Side-chain replacements in a nanobody against tail fibers protein

The target is tail fibers protein: MKTRYIVKVVGEHSQVNTTDVTALAFEVVSGIVIFHNGDIKAPEFAVDSSLFISATKVTVVANSSK

The starting nanobody, numbered sequentially along its chain, is: EVQLVESGGGVVQPGGSLRLSCAASGFTSGILYYYWYRQAAGIERELIASITLLGLLYYVDSVKGRFTISRDNSENTMYLQMNSLRAEDTGLYYCATLARQGYFYIRVWGQGTLVTVSS

Here is the predicted structure of the unmutated complex.
């Protein structure tokens, strides 16, 4: 149901800053890229759209421990 | 960065009122959204109200007309006025924010305050 996104944004000196977000979807609302779990009125995570580069889905590997 | 402290929970009779407070501290100029959630036993945490920095309001249908969310910008404090309380309003009430941390806005949770509505 939820998807892991790799989110890239422009930082200082045009450096790319990256973070992980787990959410159902993302939307652009009034100049903000909002990541949410089914309700855009309660975003889990956001970034200013002027800084946003990409949000890329990551396929979750089923076996991870060990 | 941002820390949240809820208060105002307690035991109240049906039809009664409570006012919950959520005091924010730290880097509060970066807060974009304020939320109230509640969690009843055996149920996932439910969004019940939100207010944006611009004053846009949301309420879940079950609390409309009974609950009011508000902010005091001078004190970095959010409130939930709860009127006409019912037994089904019993639960743990959390405030939360969507707050800036570096280049991103991230949800920050309070510890919760318990509301019990019983006769």
């Amino acid at each position: 149901m939820k998807t892991r996104y790799i989110v890239k944004v422009v930082g200082e000196h045009s450096q790319v800053n990256t973070t992980d977000v787990t959410a159902l979807a993302f939307e652009v609302v009034s100049g903000i890229v909002i990541f949410h779990n089914g309700d855009i009125k309660a975003p889990e995570f956001a970034v200013d759209s002027s800084l946003f580069i990409s949000a890329t889905k990551v396929t979750v590997v089923a076996n991870s421990s060990k | 960065e941002v820390q949240l402290v809820e208060s105002g929970g307690g035991v109240v009779q049906p039809g009664g009122s409570l006012r919950l407070s959520c005091a924010a501290s730290g880097f509060t100029s970066g807060i974009l959204y304020y939320y109230w959630y509640r969690q009843a036993a055996g149920i996932e945490r439910e969004l019940i109200a939100s207010i944006t920095l611009l004053g846009l309001l949301y309420y879940v249908d079950s609390v409309k007309g009974r609950f009011t969310i508000s902010r005091d910008n001078s004190e970095n404090t959010m409130y939930l006025q709860m009127n006409s309380l019912r037994a089904e309003d019993t639960g743990l009430y959390y405030c939360a924010t969507l707050a800036r941390q570096g280049y991103f806005y991230i949800r920050v949770w309070g510890q919760g305050t318990l509301v019990t509505v019983s006769s």

All structures and binding effects described here are computational predictions, not experimental measurements.

Mutant 1. Under Arg107Pro, in the nanobody's CDR3, predicted binding to the target is worse. Arg107 hydrogen-bonds to the backbone of target Ala42 and Pro43 and lies against Glu44, with which it forms a salt bridge. Proline offers neither a charge nor a hydrogen-bond donor, a plausible reason for the decline, although the mutant cannot be placed reliably on the target. The starting design remains the incumbent.

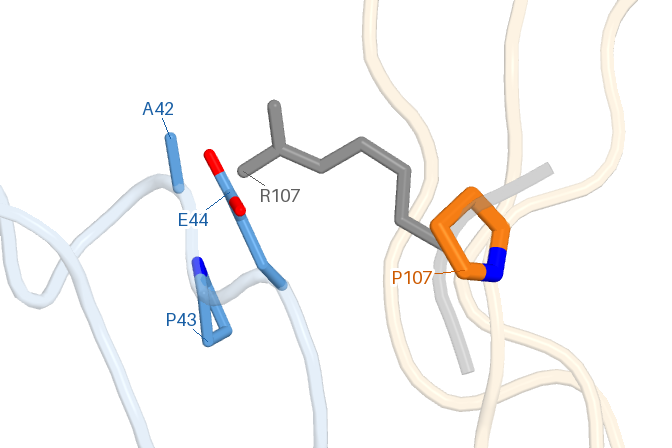
Arg107Pro, with the old side chain in gray, the new one in orange, and target Ala42, Pro43 and Glu44 in blue. Only one of the repeated predictions is pictured each time, with dashes for its possible hydrogen bonds; the text follows the consensus of the predictions, so the two can differ.

Mutant 2. The thing to know about Tyr103Trp + Arg107Gln is that the pair weakens the modelled interaction. In CDR3, Tyr103 rests on target Val9, Gly11, Glu12 and Asn17 and hydrogen-bonds to the Glu12 backbone. Tryptophan is bulkier and lacks the hydroxyl, while glutamine lacks arginine's charge and reach. No dependable binding geometry emerges, and either replacement could be responsible.

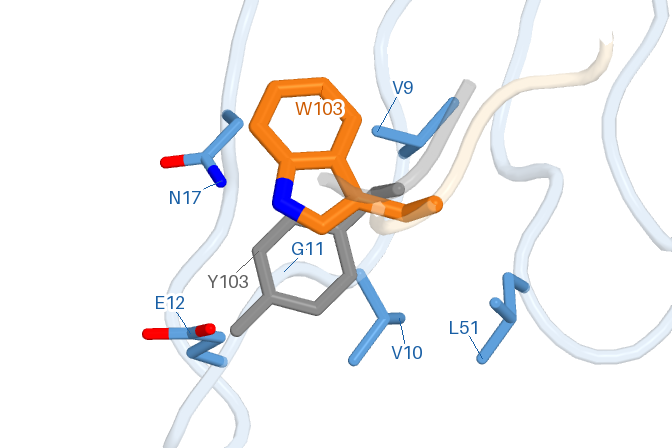
Tyr103Trp beside target Val9, Gly11, Glu12 and Asn17.

Mutant 3. Carrying Tyr58Ser + Arg107Pro, the nanobody is expected to be a weaker binder than the incumbent. It gives up a CDR2 ring that leans on target Lys41, along with the polar contacts of its own Arg107, and its position on the target becomes uncertain. Because the proline is unfavorable alone, the result says little about the serine.

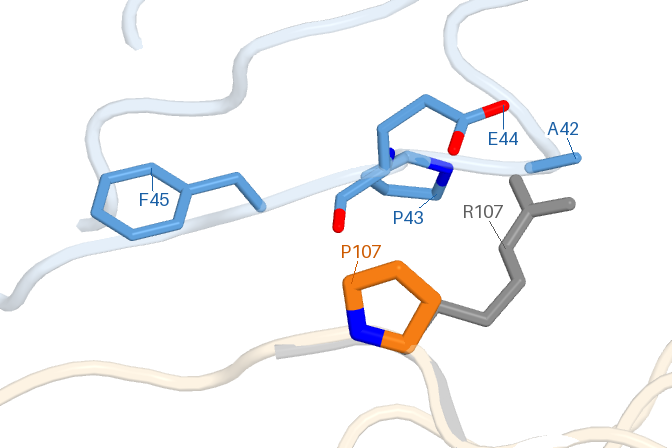
Arg107Pro near target Ala42 to Phe45, with the mutant superimposed on the earlier design's pose.

Mutant 4. With Ile106Arg, computed binding is better. The CDR3 isoleucine contacts only target Phe45; arginine keeps that contact and adds a hydrogen bond to target Thr19. Its long hydrocarbon stem and polar tip seem to suit a site where an aromatic ring lies near a hydroxyl group. The gain comes even though neighboring Arg107 loses its salt bridge to target Glu44 in this model. This mutant becomes the incumbent.

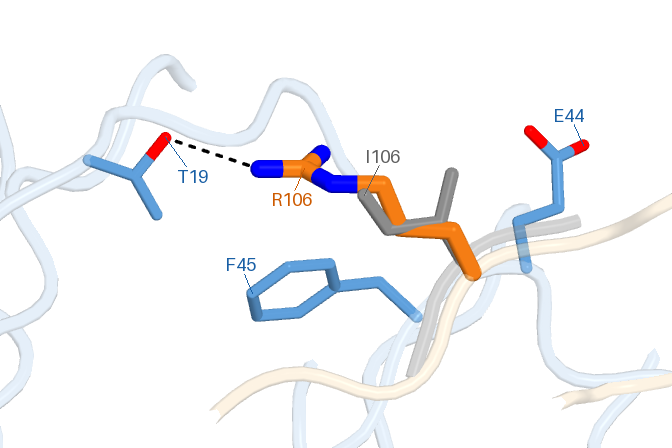
Ile106Arg with target Thr19, Glu44 and Phe45.

Mutant 5. Tyr58Ser, taken alone, strengthens the predicted interaction. Serine still touches target Lys41, and new contacts appear nearby: binder Tyr33 and Thr52 meet the same lysine, and binder Leu53 reaches target Ile32. Removing the large ring may let CDR1 and CDR2 settle closer to the target. The replacement is carried forward alongside Arg106, its benefit having apparently been masked earlier by the accompanying proline.

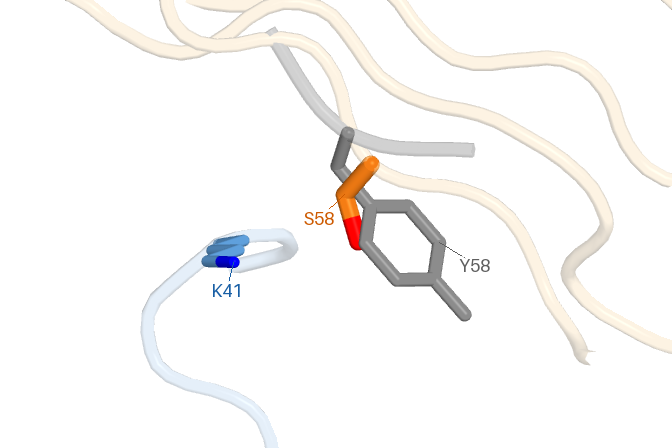
Tyr58Ser beside target Lys41.

Mutant 6. Carrying Arg106Tyr, the nanobody is predicted to bind about as well as the incumbent. Tyrosine reproduces both the hydrogen bond to target Thr19 and the contact with Phe45. Elsewhere, binder Phe104 picks up target Thr18, and binder Arg107 gains a main-chain hydrogen bond with target Glu44. The tie suggests that position 106 needs a nonpolar surface with a polar tip more than a positive charge. Arg106 stays.

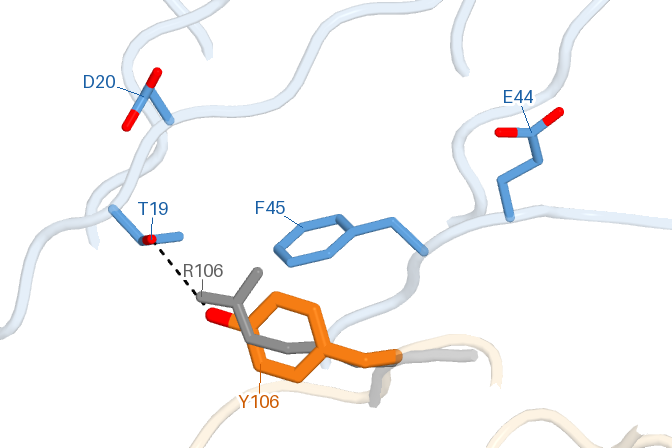
Arg106Tyr among target Thr19, Asp20, Glu44 and Phe45.

Mutant 7. Under Tyr105Met, in CDR3, modelled binding is worse. Tyrosine lies against target Ala46 and pairs with it backbone to backbone. Methionine preserves both features and also touches target Ile32, Val47 and Asp48. Binder Arg100 gains a salt bridge to target Asp48, while binder Leu98 loses contact with target Glu44. These mostly added contacts do not explain the decline, and Tyr105 is retained.

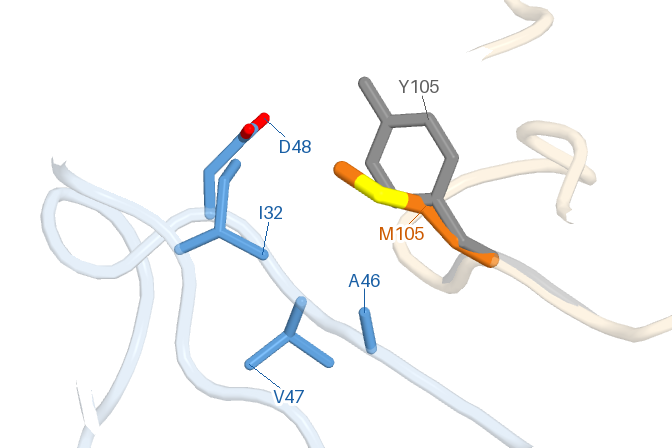
Tyr105Met with target Ile32, Ala46, Val47 and Asp48.

Mutant 8. The thing to know about Arg107Pro, now made in the presence of Ser58 and Arg106, is that it weakens the computed interaction. In this incumbent, Arg107 again shows its salt bridge to target Glu44, as well as hydrogen bonds to the backbone of Ala42 and Pro43. Proline merely rests against Glu44, and binder Phe104 slips away from target Asn17. The missing polar bonds are the likely cost, and arginine is kept.

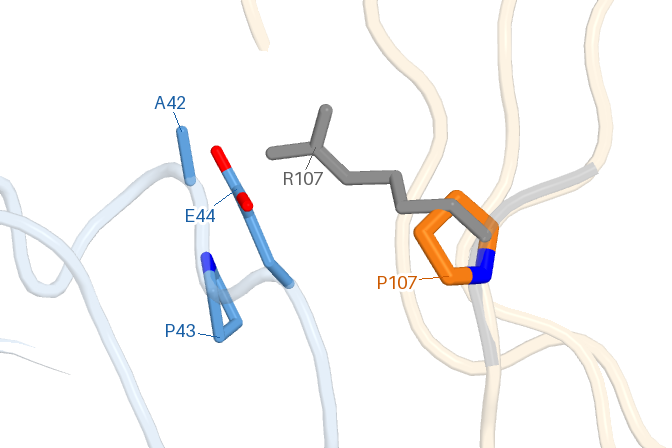
Arg107Pro beside target Ala42, Pro43 and Glu44.

Mutant 9. With Ser58Gln, the nanobody is expected to bind more weakly than the incumbent. Glutamine still contacts target Lys41, but binder Tyr33 and Thr52 no longer do, and Tyr33 now touches target Ile34. Serine has outperformed both glutamine and tyrosine here, which suggests that a small side chain helps by leaving its neighbors room to reach the lysine.

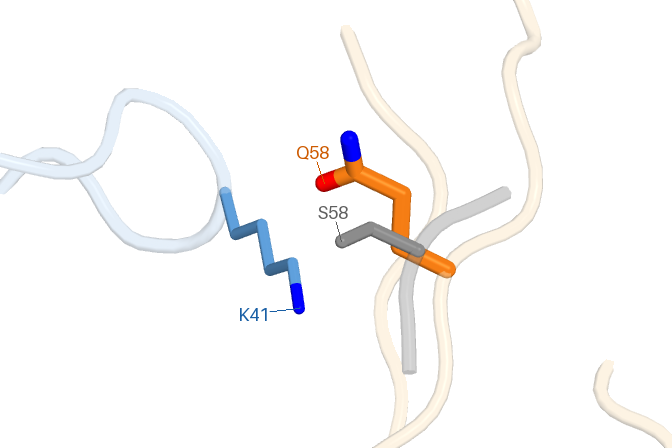
Ser58Gln next to target Lys41.

Mutant 10. Under Leu98Gly, predicted binding is far worse. This CDR3 leucine spans target Pro43, Glu44 and Phe45, in the stretch that binder Arg106 and Arg107 also hold. Without it, the model finds no convincing arrangement of the complex. Glycine probably leaves a gap in the nonpolar packing and may also loosen the loop, so the incumbent keeps its leucine.

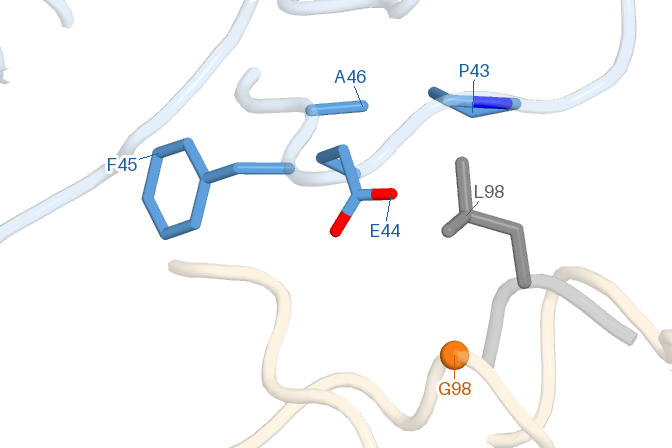
Leu98Gly with target Pro43, Glu44, Phe45 and Ala46.

Mutant 11. Together, Tyr35Asn + Tyr103Leu strengthen the modelled interaction. In CDR1, Tyr35 touches target Ala42 and Pro43 and hydrogen-bonds to the Pro43 backbone; the shorter asparagine keeps the Ala42 contact and bonds to the Lys41 backbone instead. Binder Leu103 covers target Val9, Gly11 and Asn17 as tyrosine does, but forgoes the hydrogen bond to Glu12. Binder Arg107 adds contact with target Ala42 and a main-chain bond with Glu44, while binder Phe104 leaves target Asn17. Smaller side chains may allow a closer fit, but neither replacement can be credited separately. Both enter the incumbent.

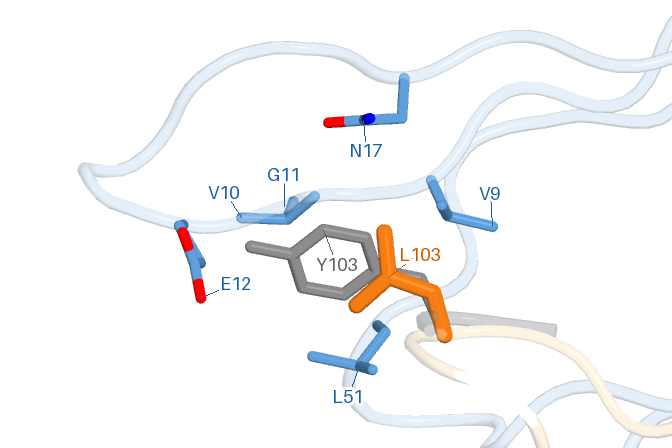
Tyr103Leu near target Val9, Gly11, Glu12 and Asn17.

Mutant 12. Carrying Leu98Tyr, the nanobody is predicted to be a far weaker binder than the incumbent. No trustworthy structure shows how tyrosine would take over leucine's contacts with target Pro43, Glu44 and Phe45. Its long, rigid ring may not fit there. Since glycine also fares badly, the site seems to demand a particular size and shape.

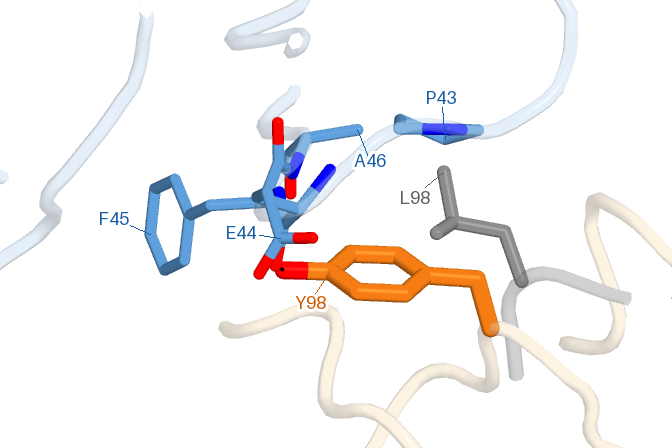
Leu98Tyr beside target Pro43 to Ala46.

Mutant 13. Under Leu54Phe, computed binding is essentially unaffected. The CDR2 leucine only grazes target Ser30, whereas phenylalanine makes fuller contact with it. Laying a ring against a small polar loop residue probably buries too little nonpolar surface to matter. The incumbent retains Leu54.

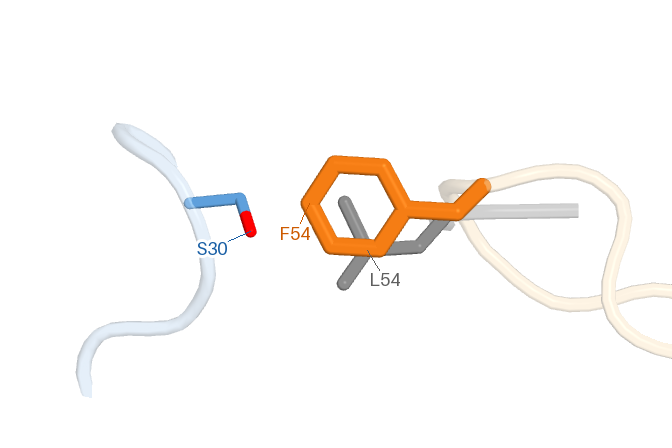
Leu54Phe next to target Ser30.

Mutant 14. The thing to know about Leu53Ile + Arg107Trp is that the combination greatly weakens the predicted interaction. In CDR2, Leu53 sits against target Val29 and Ile32, and isoleucine moves the side chain's branch nearer the backbone. Tryptophan is unlikely to reproduce the hydrogen bonds from binder Arg107 to the backbone of target Ala42 and Pro43. Earlier results cast suspicion on position 107, but the binding mode is unresolved and the two effects cannot be separated.

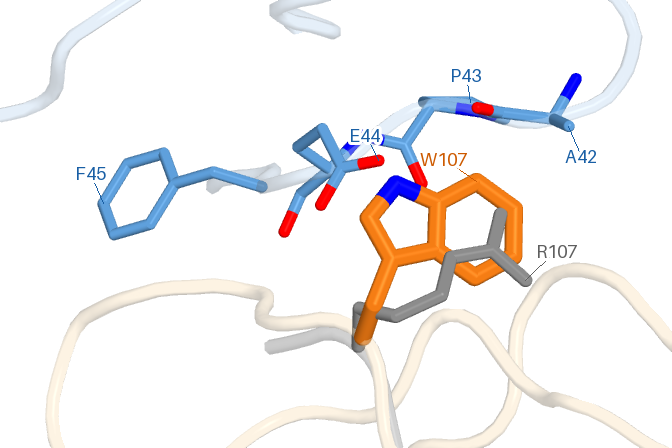
Arg107Trp near target Ala42 to Phe45, with the mutant overlaid on the earlier design's pose.

Mutant 15. With Arg106Met, the nanobody is expected to be a weaker binder than the incumbent. Methionine maintains contact with target Phe45 but loses the hydrogen bond to Thr19, and a new contact between framework Leu47 and target Asp39 does not compensate. Isoleucine and methionine both lack this bond and trail arginine, while tyrosine makes it and draws level. The bond is therefore the likely advantage of Arg106.

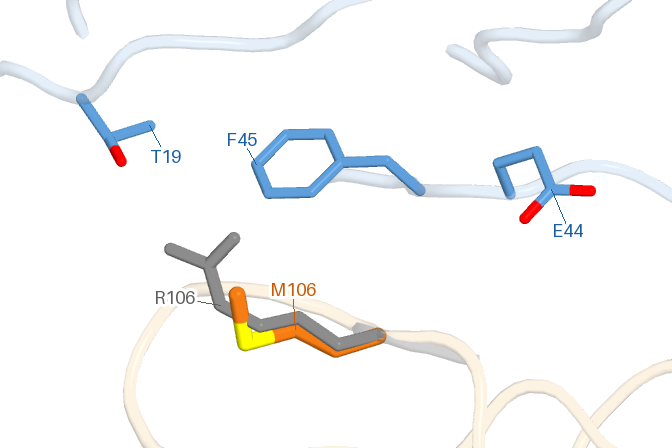
Arg106Met with target Thr19, Glu44 and Phe45.

Mutant 16. Under Leu98Val + Arg106Asn, modelled binding is much worse. Both replacements shorten CDR3 side chains that meet target Phe45. Valine may underfill the space leucine occupies, and asparagine, though polar, may fall short of target Thr19. The complex is too uncertain to confirm either idea, and neither replacement is tested alone.

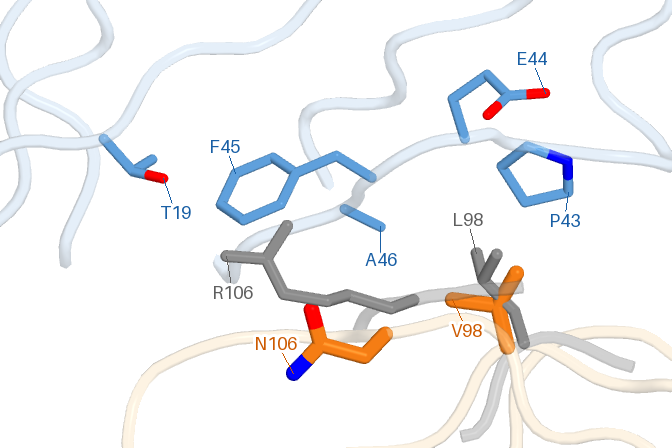
Leu98Val + Arg106Asn with target Thr19 and Pro43 to Ala46.

Mutant 17. The pair Asn35Gln + Leu98Tyr sharply weakens the computed interaction. Glutamine's extra methylene could upset the hydrogen bond from binder position 35 to the backbone of target Lys41, but there is no reliable geometry to inspect. Tyrosine at binder position 98 is already very damaging alone, so little can be concluded about the glutamine.

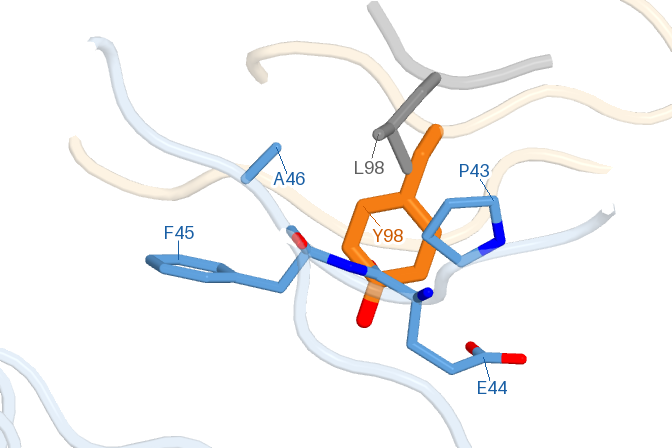
Leu98Tyr near target Pro43 to Ala46, with the mutant superimposed on the earlier design's pose.

Mutant 18. Carrying Thr52Tyr + Leu98Met, the nanobody is predicted to bind less well than the incumbent. Each new residue keeps its predecessor's partners: target Lys41 for Tyr52 in CDR2, and target Pro43, Glu44 and Phe45 for Met98. However, binder Leu53 parts from target Ile32, and binder Ser58 and Arg106 lose their respective hydrogen bonds to target Lys41 and Thr19. Flexible methionine seems able to occupy leucine's place, but one or both replacements may shift the surrounding interface. Neither is kept.

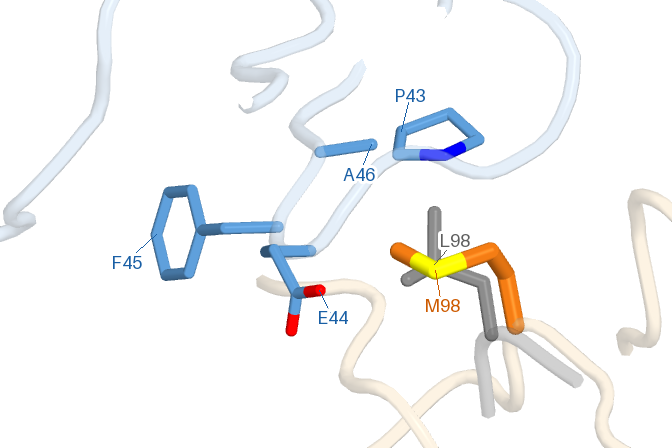
Leu98Met beside target Pro43, Glu44, Phe45 and Ala46.

The best design overall is mutant 11, which carries Tyr35Asn + Tyr58Ser + Tyr103Leu + Ile106Arg. It is predicted to bind far better than the starting nanobody, and its interface is modelled with moderate confidence.

Its sequence is: EVQLVESGGGVVQPGGSLRLSCAASGFTSGILYYNWYRQAAGIERELIASITLLGLLSYVDSVKGRFTISRDNSENTMYLQMNSLRAEDTGLYYCATLARQGLFYRRVWGQGTLVTVSS

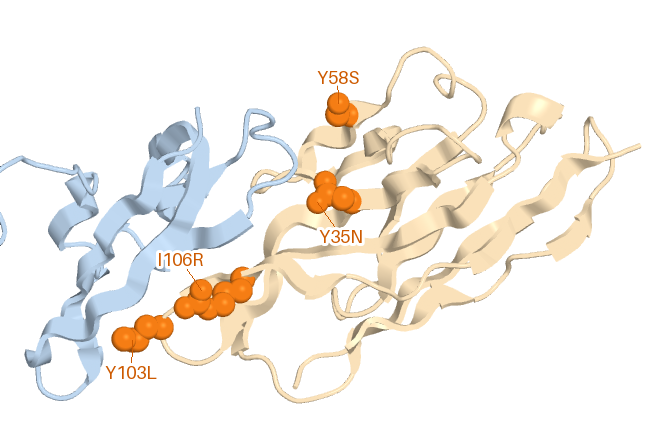
The whole final complex, with the target in pale blue, the binder in pale orange, and side chains that differ from the start as orange spheres.

The predictions favor a binder that grips the target from Lys41 to Ala46, chiefly through CDR3. Binder position 98 prefers leucine, a medium-sized nonpolar side chain lying across target Pro43, Glu44 and Phe45. Binder position 107 prefers arginine, which hydrogen-bonds to the target backbone; its salt bridge is absent from the best design and appears dispensable. At binder position 106, arginine or tyrosine can both cover target Phe45 and bond to Thr19. Binder Tyr105 pairs with the backbone of target Ala46, and binder Phe104, which is never varied, covers target Val9, Thr19, Phe45 and Val47.

Around this core, the models favor smaller binder side chains: serine at 58, which seems to let its neighbors gather around target Lys41, and asparagine at 35 together with leucine at 103. Extra bulk at binder position 54 brings no clear benefit. The predictions argue against glycine or tyrosine at 98, proline at 107, methionine at 105, a purely nonpolar side chain at 106 and larger residues at 58.